Designing a minibinder for a tail assembly chaperone

The target is a tail assembly chaperone from unclassified Caudoviricetes, or possibly one domain of it.

Target sequence: MSATETTEVQAQAPEILSREDALAKIFSAKPEHQDTVLFGVAVQLRNPTLEEVLDAQAQEDKKRAAVDMLIRYVFLPNGEKLFGEEHVESLLGLPFGKDLQDIQKAIMKLSGIEVKGDDKSQAEADPA

Starting binder: NLSNLLSPAKFFLYMFLTKNLLTLLKASVRREGKKRGFSEEEIKRLVNEGIDKQYEESMEWARDRMTPEQKERLKAMFEEFKRQ

Folding the sequences together gives this model.
Amino acid sequence: MSATETTEVQAQAPEILSREDALAKIFSAKPEHQDTVLFGVAVQLRNPTLEEVLDAQAQEDKKRAAVDMLIRYVFLPNGEKLFGEEHVESLLGLPFGKDLQDIQKAIMKLSGIEVKGDDKSQAEADPA
Amino acid sequence: NLSNLLSPAKFFLYMFLTKNLLTLLKASVRREGKKRGFSEEEIKRLVNEGIDKQYEESMEWARDRMTPEQKERLKAMFEEFKRQ
């Protein structure tokens, strides 16, 4: 039926929290991030909010959707967004190459998809 | 082996991110080609060369991670980008 293999190795059961503690933990969740370099500049990639994911899915303009990928995921190490809407044309003008390809790979890794190394880890199939 | 296959959600994300990458590739090659004074014919050739190179990389990565049906959808996406 399901193609998933998650039942072979069971991760540790999460603790049972009070309602108040559970709400606090969920609503204080911080995005995972990954340090990388973009065109020689130290940046952080961070997972977008649910709203940003939903907005990305609704975008019908292909060029804007591609640029929004950069605007939404890329931050300075201090947590400030690096790009904004005023940079759309400049972002469309970036040279295509390894830096943009590496950003796609890093976003995939941040989203739980193994890309580089192909080390056969089962981590993305099993919750930690 | 089924443990290497992408879930449907991860497949969708990969397709979405790859579409975004191809869009940036086309925009970059066209902008640089116009800046250098290349004809539209040469620009289209350069775009298609870039798409073909990306296609080879994507299909190699997908080889043990996608079902045959998913691979056909990935291929169709690349062909659509070349037709534009």

All structures and binding effects here are computed rather than measured, so they may not hold in reality.

Q: Is the W61D mutant predicted to bind more tightly than the starting binder, our first reference?

A: Yes, more tightly. On the binder's second helix, tryptophan rests against target M108 and I113. Aspartate instead forms a salt bridge with target K105 and touches V115, while binder R65 gains a hydrogen bond to the target's E114 backbone. These polar links may outweigh the lost hydrophobic contact. W61D joins the reference.

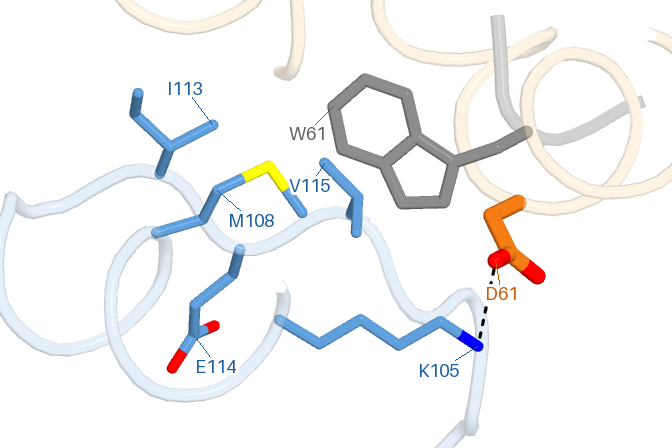
W61D near target K105, M108, I113 and V115, with the old side chain gray, the new one orange and the target blue. Here and below, any dashes link polar atoms that lie close in one sampled model; the text goes by what most predictions agree on, which may be fewer bonds.

Q: Is predicted binding gained or reduced with L24E+R31T?

A: Sharply reduced. In the reference, these first-helix residues both meet the target: L24 at A66 and L100, and R31 at G93. The mutant cannot be placed reliably, so its contacts are unknown. Burying a charge among nonpolar residues is a plausible cost, though R31T could contribute.

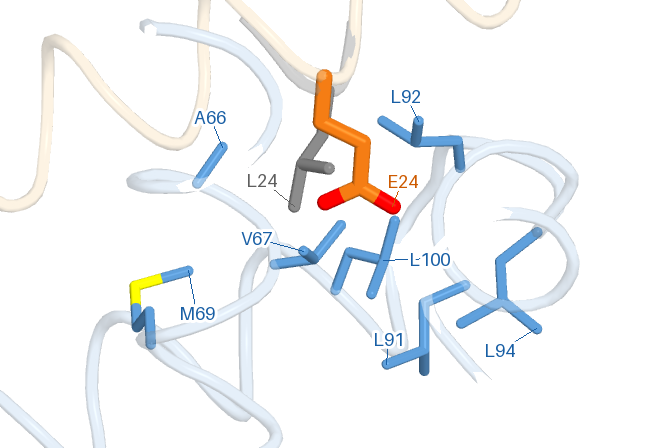
L24E laid onto the reference pose, near target A66 and L100.

Q: Does L25D+E57D+R65L damage predicted binding?

A: It does; binding suffers badly. Binder position 25 still meets target F96, but now offers a charge to an aromatic ring better suited to leucine. The shorter D57 loses a hydrogen bond to target Q101, and L65 trades its bond to the target's E114 backbone for contact with V115. Any of these could matter.

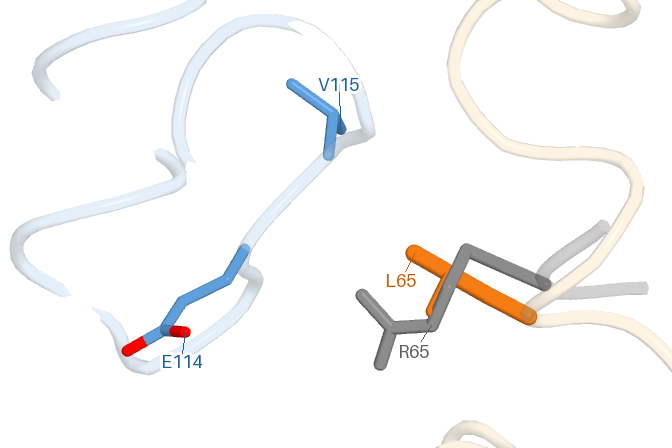
R65L beside target E114 and V115.

Q: Is L17I+L25E+R31E expected to bind more tightly than the reference?

A: No, far less tightly. Binder L17 normally nestles among target M69, I107 and M108, with L25 against target F96 and R31 against target G93. No dependable arrangement emerges for the mutant. An acid beside F96 is again a suspect, but the three effects cannot be separated.

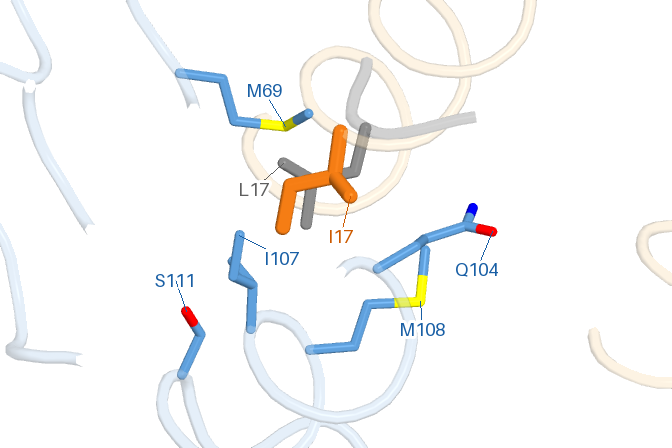
L17I among target M69, I107 and M108.

Q: Is modelled binding gained or reduced with A27V?

A: Gained. This first-helix alanine only grazes target L92, whereas valine settles against both L92 and K63, probably filling spare room with its two extra methyl groups. Binder R31 also picks up contact with target L92 and a salt bridge to E89. A27V is carried forward.

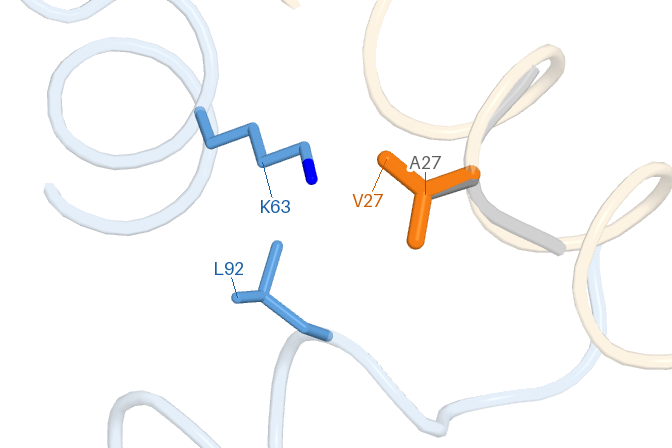
A27V beside target K63 and L92.

Q: Is N20D predicted to harm binding?

A: It is, severely. Both side chains sit against target A66 and M69 from the first helix. They are similar in size, so the likely penalty is a charge on a nonpolar surface. Farther away, binder D61 loses its links to target K105 and K116.

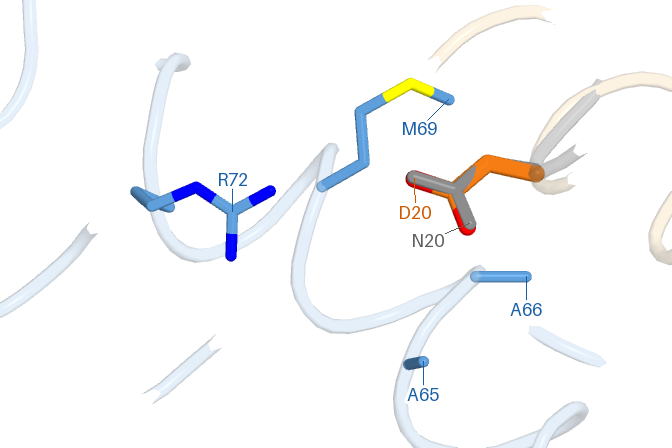
N20D near target A66 and M69.

Q: Should we expect F12W+Q84R to bind more tightly than the reference?

A: No, less tightly. Tryptophan makes fuller contact with target Q57 than phenylalanine does. At the binder's tail, however, arginine replaces a hydrogen bond to target K62 with a positive charge beside that lysine. Repulsion may explain the decline, and binder D61 again loses its links to target K105 and K116.

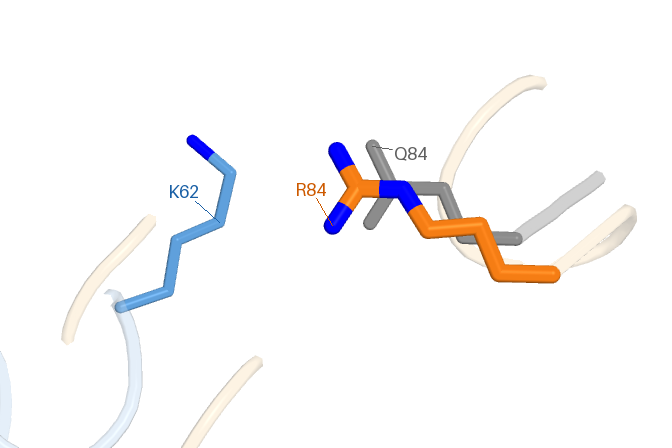
Q84R beside target K62.

Q: Does predicted binding rise or fall with L17F+S28L?

A: It falls steeply, and the mutant's position on the target is uncertain. Phenylalanine may crowd the site formed by target M69, I107 and M108. Leucine, meanwhile, lacks the hydroxyl that lets binder S28 hydrogen-bond to the target's F96 backbone.

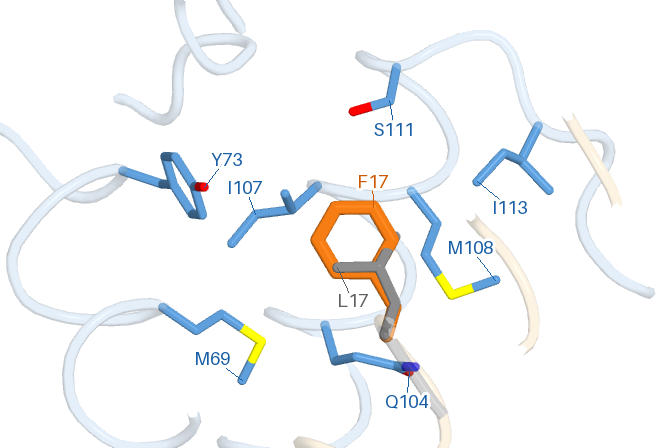
L17F among target M69, Y73, I107 and M108.

Q: Does R31Y damage modelled binding?

A: It does; binding suffers. Arginine pairs with target E89 and leans on L92, while tyrosine finds no lasting partner. This suggests that the position benefits from a long, positive side chain.

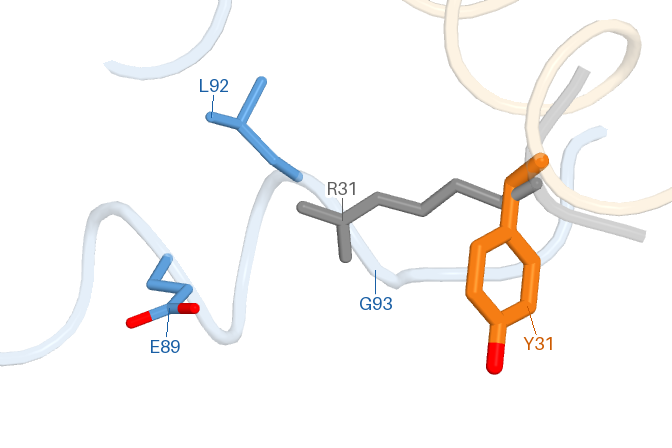
R31Y near target E89, L92 and G93.

Q: Is D61S predicted to bind more tightly than the reference?

A: No, about as tightly. Serine gives up the salt bridge to target K105, but keeps the V115 contact and a backbone hydrogen bond to K116, which it now also rests against. The earlier benefit of W61D may therefore owe more to removing bulk than to adding charge. The reference keeps D61.

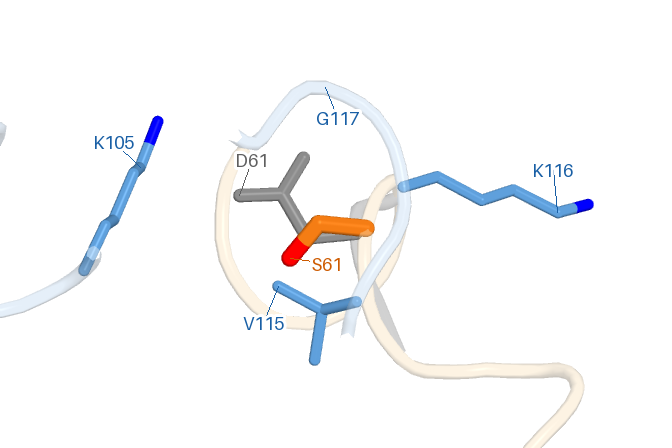
D61S near target K105, V115 and K116.

Q: Is computed binding gained or reduced with F16R+A62Y?

A: Gained. On the second helix, A62 scarcely reaches target V115, but tyrosine spreads across target M108, I113, E114 and V115. Binder position 16 touches target A56 either way. The ring's wider coverage is an appealing explanation, although neither swap is tested alone. Both enter the reference.

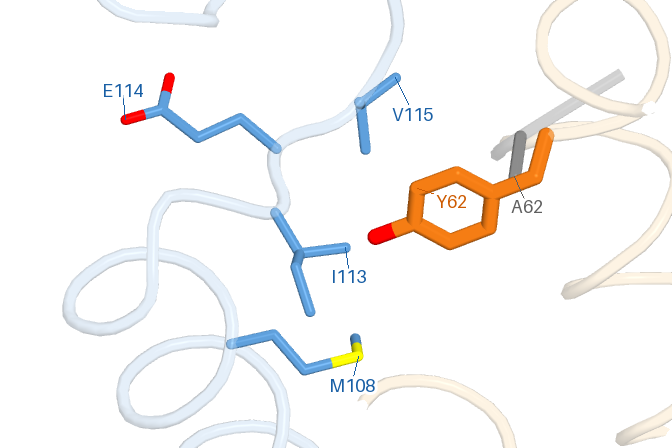
A62Y beside target M108, I113, E114 and V115.

Q: Is V47E+E57K+M66L expected to weaken binding?

A: It isn't; binding holds roughly steady. Binder positions 47 and 66 have no persistent target contact before or after. At 57, lysine loses glutamate's salt bridge to target K105 and only brushes Q101, suggesting that the bridge is dispensable. The reference stays.

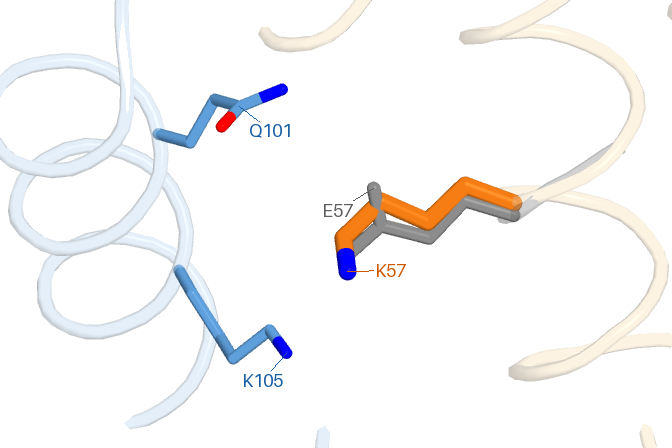
E57K near target Q101 and K105.

Q: Does E57Q give tighter predicted binding than the reference?

A: No, about the same. Glutamine keeps glutamate's shape without its charge, reducing the salt bridge with target K105 to a glancing contact. This single swap is cleaner evidence that the pairing adds little. It is not adopted.

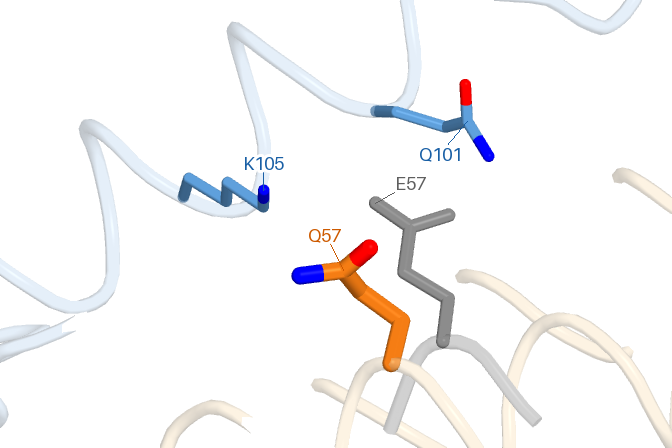
E57Q near target Q101 and K105.

Q: Is predicted binding gained or reduced with T18L+L21Y+D61L?

A: Greatly reduced. Binder position 18 goes from skimming target Q104 to touching M108, and position 61 stays against target V115. Tyrosine at 21 retains target F96 and Q104 but exchanges L100 for Q101. Binder L24 also loses target L100, so added bulk may be unseating the first helix, though no single swap can be blamed.

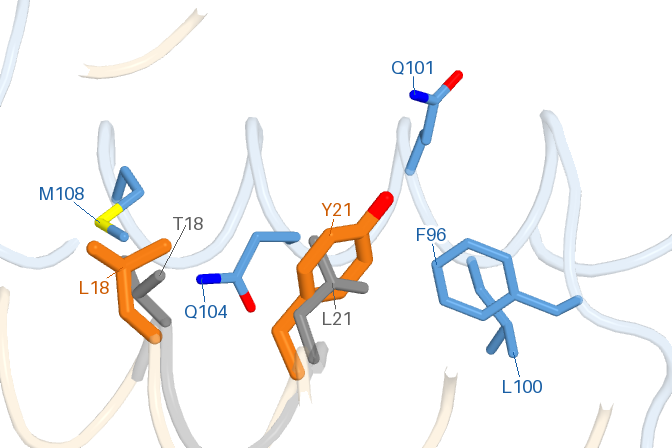
L21Y and T18L near target F96, L100, Q101, Q104 and M108.

Q: Does Y14F+I43T+R65K damage computed binding?

A: It doesn't; binding improves. Binder position 14 sheds a hydroxyl while staying against the nonpolar target M108 and I113, and position 43 makes no regular contact. K65 loses arginine's bonds to target E114 and D119. Elsewhere, binder L6 reaches target I113 and binder E57 hydrogen-bonds to target Q101. These mixed changes do not clearly explain the gain. All three swaps are kept.

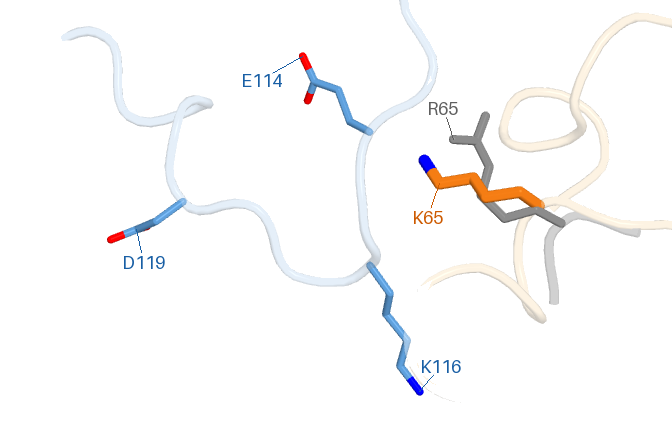
R65K near target E114, K116 and D119.

Q: Is L17F+L24E modelled as binding more tightly than the reference?

A: No, far less tightly. Phenylalanine keeps leucine's contacts and adds target Y73, while E24 loses target L100 and puts a charge against A66. Both swaps have appeared in other poorly performing mutants, but never alone, so crowding, charge burial or both could be responsible.

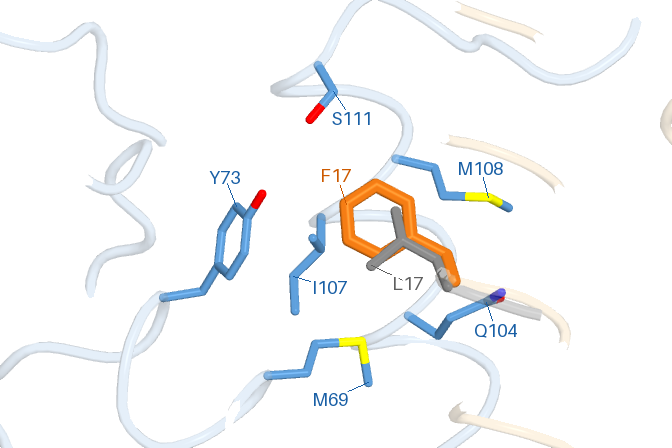
L17F beside target M69, Y73, I107 and M108.

The best design overall carries Y14F+F16R+A27V+I43T+W61D+A62Y+R65K and is predicted to bind far better than the starting binder.

Final sequence: NLSNLLSPAKFFLFMRLTKNLLTLLKVSVRREGKKRGFSEEETKRLVNEGIDKQYEESMEDYRDKMTPEQKERLKAMFEEFKRQ

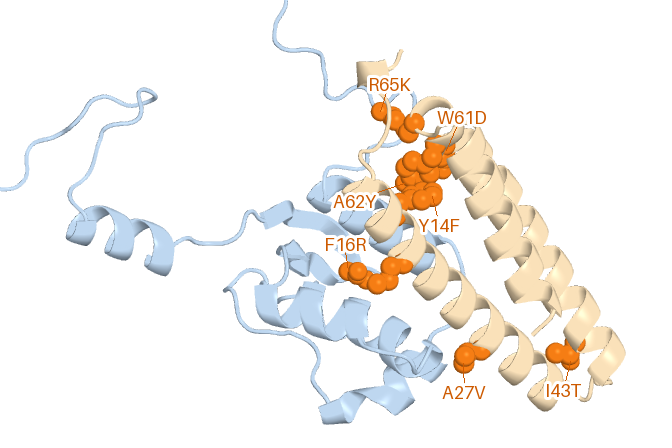
The final complex, with the target pale blue, the binder pale orange and side chains that differ from the start as orange spheres.

The predictions favor a first helix with a largely nonpolar face: F14 and L17 around target M108, L21 and L25 on target F96, L24 on target A66 and L100, and valine rather than alanine at 27 against target L92. Alongside these, they favor neutral N20 against target M69, small S28 bonding to the target's F96 backbone, and positive R31 opposite target E89.

On the second helix, they favor a small polar residue at 61, either aspartate or serine. Tyrosine at 62 appears to suit the target's I113 to V115 loop, though that evidence comes from a paired swap, and charge at 57 seems optional.

The clearest things to avoid are aspartate at binder position 20 and tyrosine at 31. With less certainty, since the swaps come in groups, the predictions also discourage acids at 24 and 25, bulkier residues at 17, 21 and 28, and a positive tail beside target K62.